# Nanobody mutations at the interface with ribosomal protein uL16

The target is large ribosomal subunit protein uL16: MLMPKRVKYRKTQRGRMKGNSGRGTDVSFGSFGLKAIEPAWITSRQIEAARVAMTRFMKRDGKIWIRIFPDKPVTKKPAETRMGSGKGSPEFWVAVVKPGRIMFEADGVPKEVATEAFRLAAKKLPIKTRFIVRPDYED

Starting nanobody, numbered sequentially along its chain: QVQLVESGGGLVQAGGSLRLSCAASGSLSGVIYRGWYRQAPGKQRELVAAISSSGGTYYADSVKGRFTLSRDNAKNTVYLQMNSLKPEDTAVYYCNVNMTRQYWGQGTQVTVSS

All structures and binding effects here are computational predictions, not experimental measurements.

## Round 1: p.Ser52Lys

Binder Ser52, in CDR2, hydrogen-bonds to target Asp61. The p.Ser52Lys variant shows a loss of predicted affinity, and the starting design remains the incumbent. No reliable pose emerges, so new contacts cannot be assigned. Although lysine complements aspartate in charge, it may be too long for this site.

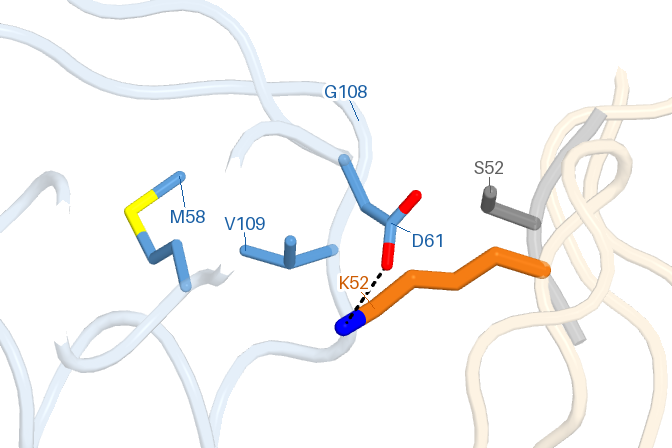
Binder p.Ser52Lys near target Met58, Asp61, Gly108 and Val109, with the old side chain gray, the new one orange and target residues blue. These views use one predicted model apiece and draw its polar contacts as dashes; the description keeps to bonds found in a majority of the models.

## Round 2: p.Tyr33Phe

Binder Tyr33, in CDR1, rests against target loop residues Val109 and Pro110. The mutation has essentially no predicted effect on binding and is not kept. Phenylalanine preserves that packing and adds target Gly108, while binder Arg101 loses its salt bridge to target Glu138 and binder Gln102 its hydrogen bond to target Tyr137. The ring appears sufficient in this background.

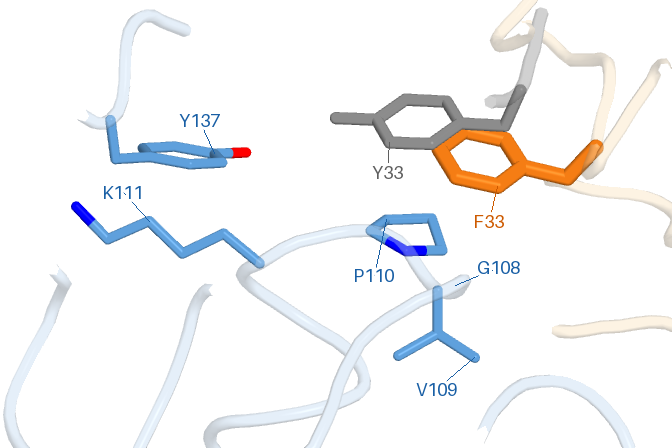
Binder p.Tyr33Phe with target Gly108, Val109, Pro110, Lys111 and Tyr137.

## Round 3: p.Ile32Tyr

Binder Ile32, in CDR1, lies against target Gly108. With tyrosine swapped in, the nanobody is predicted to bind more strongly and becomes the incumbent. Tyr32 keeps the contact, and binder Tyr33 now reaches Gly108 too. A closer fit to this loop may outweigh the loss of polar links from binder Tyr37, Arg101 and Gln102 to target Glu112, Glu138 and Tyr137, respectively.

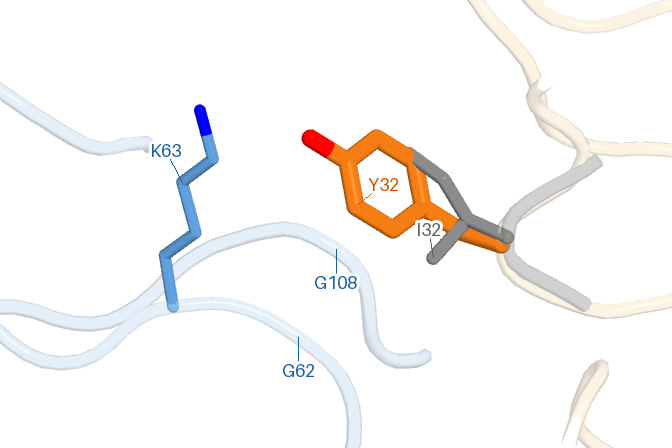
Binder p.Ile32Tyr with target Gly62, Lys63 and Gly108, the old binder superposed on the new pose.

## Round 4: p.Tyr33Phe

Now beside Tyr32, binder Tyr33 covers target Gly108, Val109 and Pro110. In the p.Tyr33Phe variant, the modelled interaction is weakened, so tyrosine stays. Phenylalanine touches the same residues, leaving the loss unexplained by contacts. Given round 2, the value of the hydroxyl may depend on its surroundings.

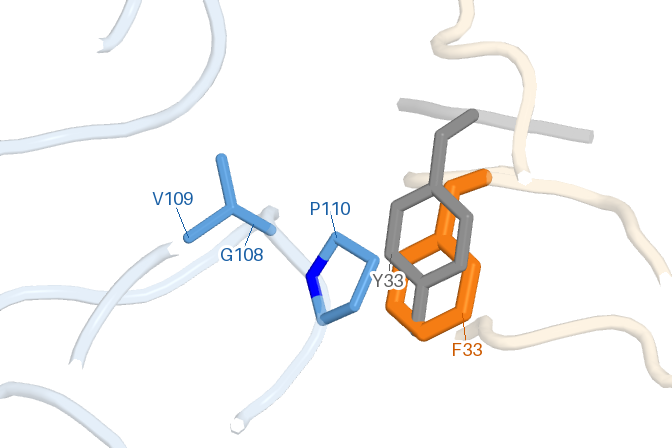
Binder p.Tyr33Phe with target Gly108, Val109 and Pro110.

## Round 5: p.Asn98Leu

Binder Asn98, in CDR3, has no persistent contact with the target. The p.Asn98Leu variant gives a large gain in predicted affinity and becomes the incumbent. Leucine settles against target Val109 and Pro110, which binder Tyr33 also touches. It probably buries nonpolar surface that a polar amide suits poorly.

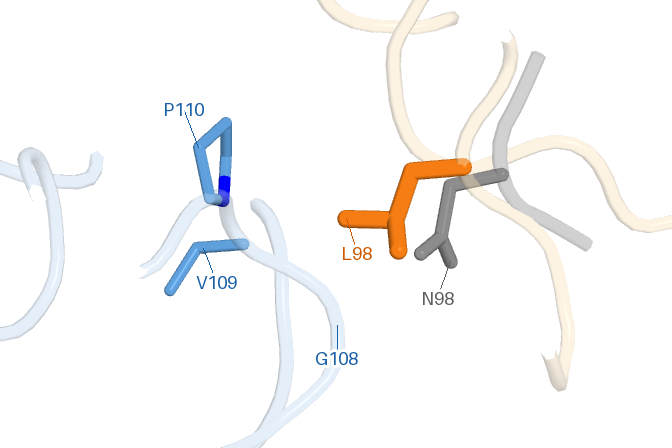
Binder p.Asn98Leu with target Gly108, Val109 and Pro110.

## Round 6: p.Tyr58Ile

Binder Tyr58, in CDR2, contacts the target's helical residues Phe57 and Val113. The mutation is predicted to be neutral and is set aside. Isoleucine retains only Val113, and the binder's framework residue Leu47 loses contact with target Pro110. Nonpolar packing on Val113 seems adequate without an aromatic ring.

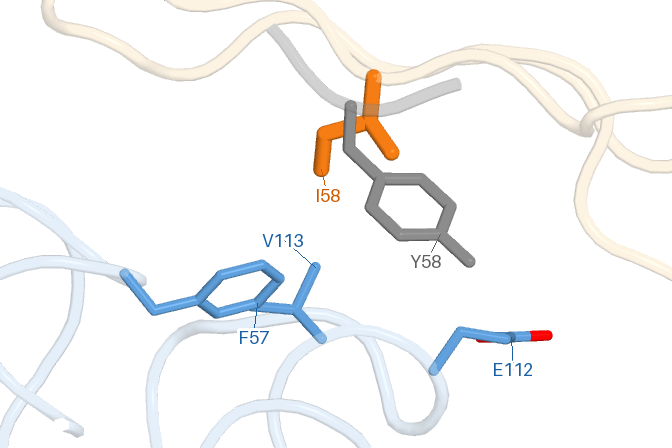
Binder p.Tyr58Ile with target Phe57, Glu112 and Val113.

## Round 7: p.Tyr33Asn

In the incumbent, binder Tyr33 spans target Asp61, Gly108, Val109 and Pro110. Substituting asparagine yields a much weaker predicted binder, which is discarded. Asn33 hydrogen-bonds to the Gly108 backbone but packs only against Pro110, and binder Leu98 loses its own Pro110 contact. The new bond apparently cannot replace a broad ring surface.

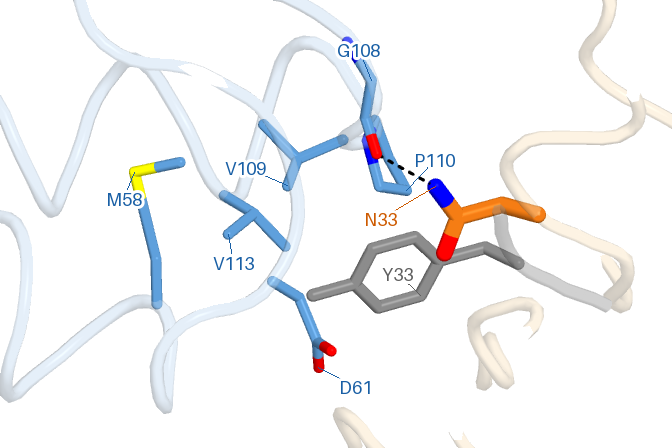
Binder p.Tyr33Asn with target Met58, Asp61, Gly108, Val109, Pro110 and Val113.

## Round 8: p.Tyr32Gln

Binder Tyr32 sits against target Gly108. In the p.Tyr32Gln variant, predicted binding is preserved, and the incumbent stands. Glutamine makes the same contact, suggesting that tyrosine's advantage over isoleucine comes from reach or a polar tip rather than aromaticity.

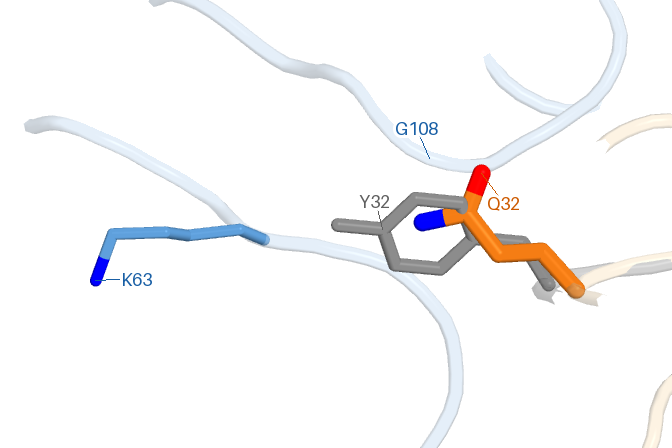
Binder p.Tyr32Gln with target Lys63 and Gly108.

## Round 9: p.Tyr58Asp

Binder Tyr58 again starts against target Phe57 and Val113. The p.Tyr58Asp variant loses predicted affinity and is dropped. Aspartate keeps only Val113, and binder Leu47 disengages from target Pro110. Isoleucine shows the same changes without penalty, so the likelier cause is a negative charge on a nonpolar patch near target Glu112.

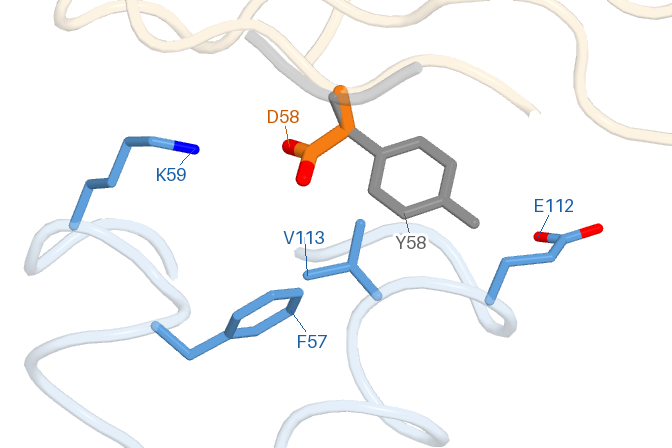
Binder p.Tyr58Asp with target Phe57, Lys59, Glu112 and Val113.

## Round 10: p.Gly56Tyr

Binder Gly56, in CDR2, only grazes target Lys59 and Asp61. The mutation has no appreciable effect on computed binding, and glycine stays. The new ring leans on Lys59, but packing against a flexible lysine side chain may be worth little.

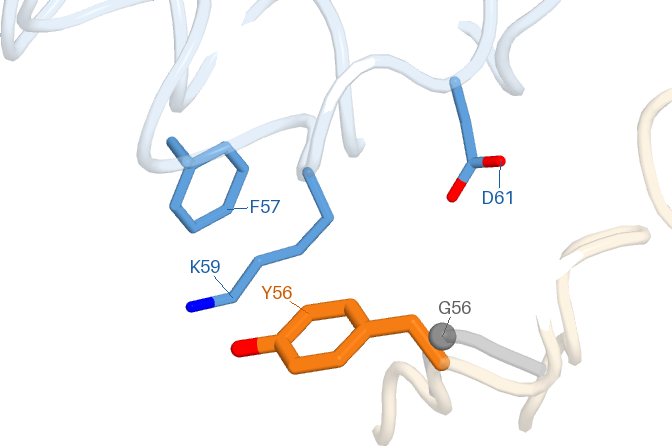
Binder p.Gly56Tyr with target Phe57, Lys59 and Asp61.

## Round 11: p.Ser54His

Binder Ser54, in CDR2, forms a hydrogen bond with target Asp61. With histidine in its place, the nanobody is expected to bind much like the incumbent, which is retained. His54 also bonds to Asp61, so this position seems to have room for a larger donor.

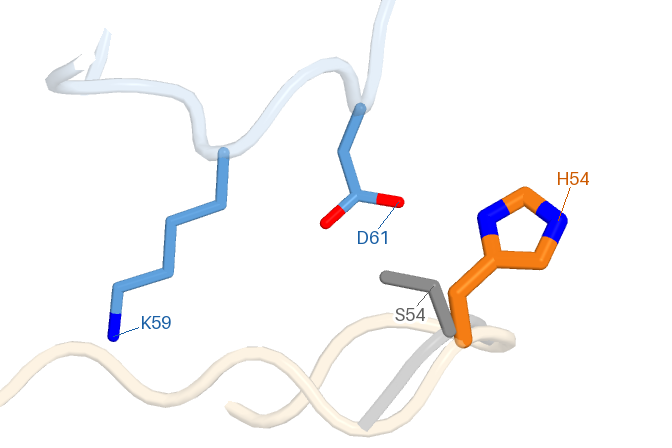
Binder p.Ser54His with target Lys59 and Asp61.

## Round 12: p.Tyr33Arg

Binder Tyr33 bridges target Asp61 and the Gly108–Pro110 loop segment. In the p.Tyr33Arg variant, the predicted interaction is greatly weakened, and the mutation is rejected. The pose is too uncertain to assign contacts. A flexible, charged side chain is probably a poor substitute for a ring on this largely nonpolar surface, even with Asp61 nearby.

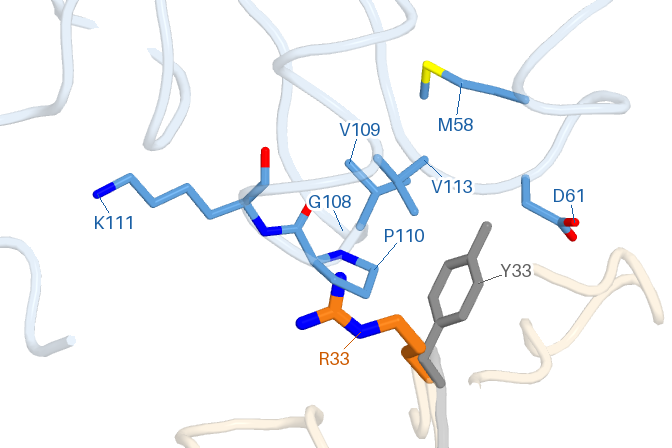
Binder p.Tyr33Arg, superposed on the earlier design's pose, with target Met58, Asp61, Gly108, Val109, Pro110 and neighbors.

## Round 13: p.Ala50Leu

Binder Ala50, in CDR2, makes only glancing contact with target Pro110. The p.Ala50Leu variant shows a large loss of predicted affinity, so alanine remains. Leucine packs against Pro110, binder Tyr37 gains packing and a hydrogen bond with target Glu112, and binder Tyr58 bonds to the target Phe57 backbone. However, binder Tyr33 loses target Gly108, binder Leu47 loses Pro110, and binder Gln102 loses its bond to the target Glu138 backbone. The added bulk may wedge the interface out of its preferred fit.

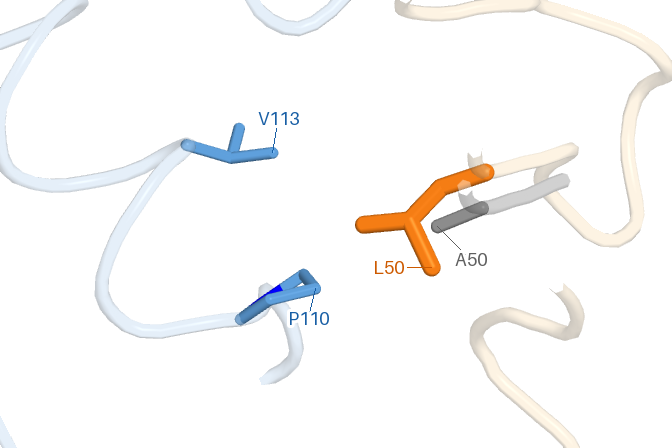
Binder p.Ala50Leu with target Pro110 and Val113.

## Round 14: p.Tyr32Arg

The contact of binder Tyr32 is still target Gly108. The mutation is neutral for predicted binding and is not adopted. Arginine maintains the contact, while binder Tyr33 loses Gly108 and binder Tyr58 picks up target Glu112. Position 32 evidently accommodates varied long side chains, perhaps because their tips stay in solvent.

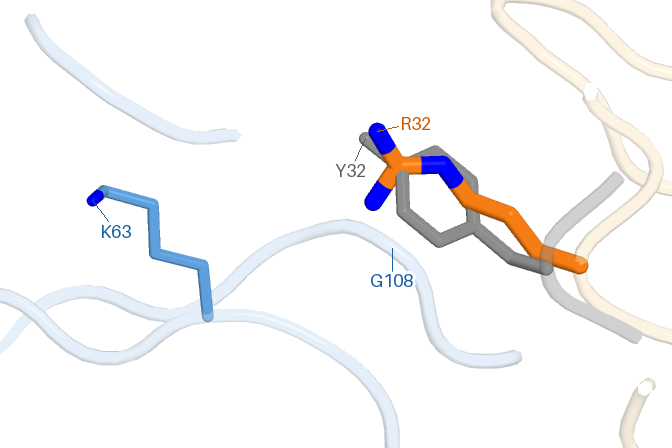
Binder p.Tyr32Arg with target Lys63 and Gly108.

## Round 15: p.Arg34Met + p.Tyr58His

Binder Arg34, in CDR1, has no lasting target contact, while binder Tyr58 meets target Phe57 and Val113. Swapping in both mutations gives a stronger predicted binder, which becomes the incumbent. Met34 likewise makes no lasting contact, and His58 keeps both partners. Binder Tyr37 gains a hydrogen bond to target Glu112, while binder Leu47 loses target Pro110. The smaller ring may fit better, or methionine may help indirectly, but neither is tested alone, so the gain belongs to the pair.

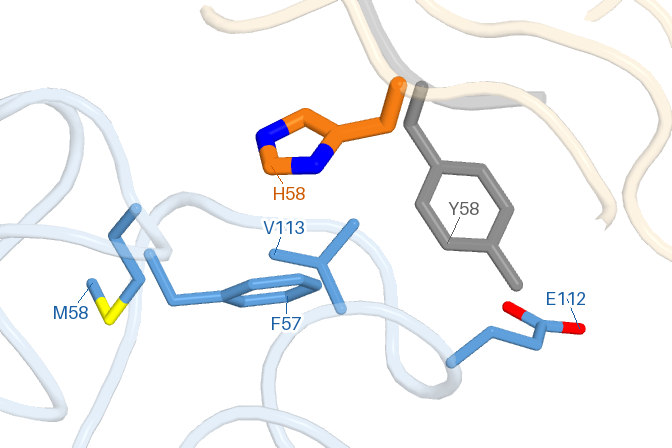
Binder p.Tyr58His with target Phe57, Met58, Glu112 and Val113.

## Round 16: p.Tyr32Gln

In the new incumbent, binder Tyr32 continues to touch target Gly108. The modelled interaction is preserved in the p.Tyr32Gln variant, and tyrosine is kept. Glutamine again holds the contact, supporting the inference that a ring is optional here.

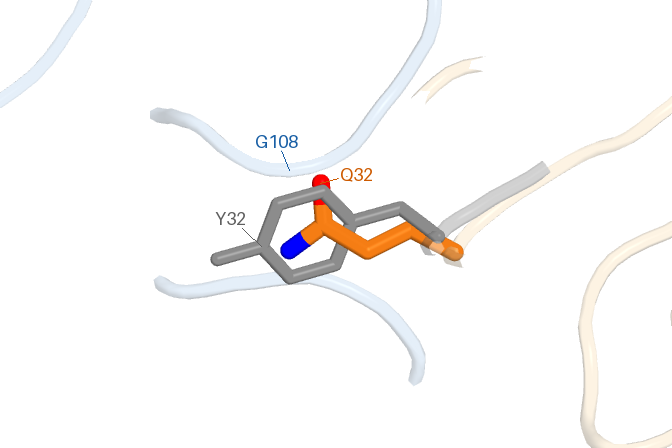
Binder p.Tyr32Gln with target Gly108.

## Round 17: p.Ser52Thr

Binder Ser52 both hydrogen-bonds to and packs against target Asp61. The p.Ser52Thr variant shows a large drop in predicted affinity and is rejected. Threonine keeps both interactions, but the backbone hydrogen bond between binder Thr57 and target Lys59 disappears. The extra methyl group may displace the CDR2 loop, consistent with the poor tolerance of lysine here.

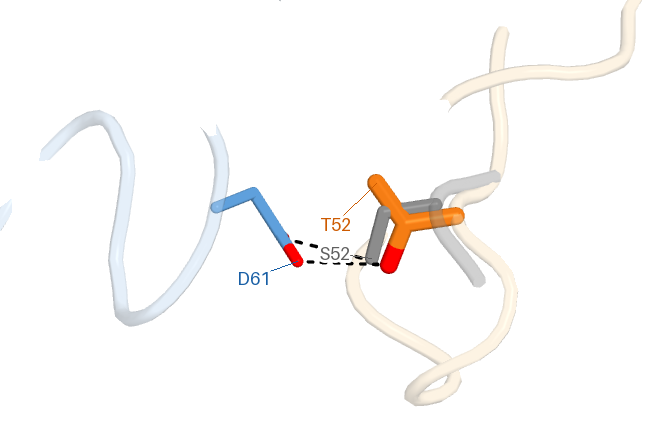
Binder p.Ser52Thr with target Asp61.

## The final design

The best design is the round 15 variant, carrying p.Ile32Tyr + p.Arg34Met + p.Tyr58His + p.Asn98Leu. It is predicted to bind far better than the starting nanobody, and its interface is modelled with confidence.

Final sequence: QVQLVESGGGLVQAGGSLRLSCAASGSLSGVYYMGWYRQAPGKQRELVAAISSSGGTHYADSVKGRFTLSRDNAKNTVYLQMNSLKPEDTAVYYCNVLMTRQYWGQGTQVTVSS

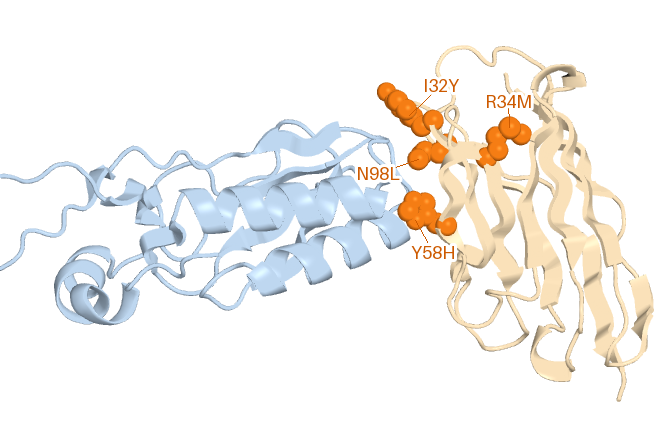
The final complex, with the target pale blue, the binder pale orange and side chains that differ from the start as orange spheres.

## What the predictions favor against uL16

The predictions favor nonpolar coverage of the target's Gly108–Pro110 loop. Binder position 33 needs an aromatic ring, preferably tyrosine, and leucine at 98 gives the largest gain. Binder position 32 is more permissive: tyrosine outperforms isoleucine, and glutamine or arginine serves about as well as tyrosine.

At target Asp61, the models favor serine at binder position 52, with serine or histidine as a donor at 54. Target Phe57 and Val113 suit an uncharged side chain at binder position 58, whether tyrosine, isoleucine or histidine, the last tested only alongside Met34.

In the final model, binder Tyr37 and Leu47 also engage target Glu112, binder Thr57 forms a backbone hydrogen bond with target Lys59, and binder Arg101 and Gln102 make polar links to target Tyr137 and Glu138. These positions are never mutated, so their individual importance is untested.

The predictions disfavor added bulk at binder positions 50 and 52, asparagine or arginine at 33, and negative charge at 58. A new contact alone does not ensure better predicted binding, and the models favor side chains that add coverage while leaving the neighboring fit intact.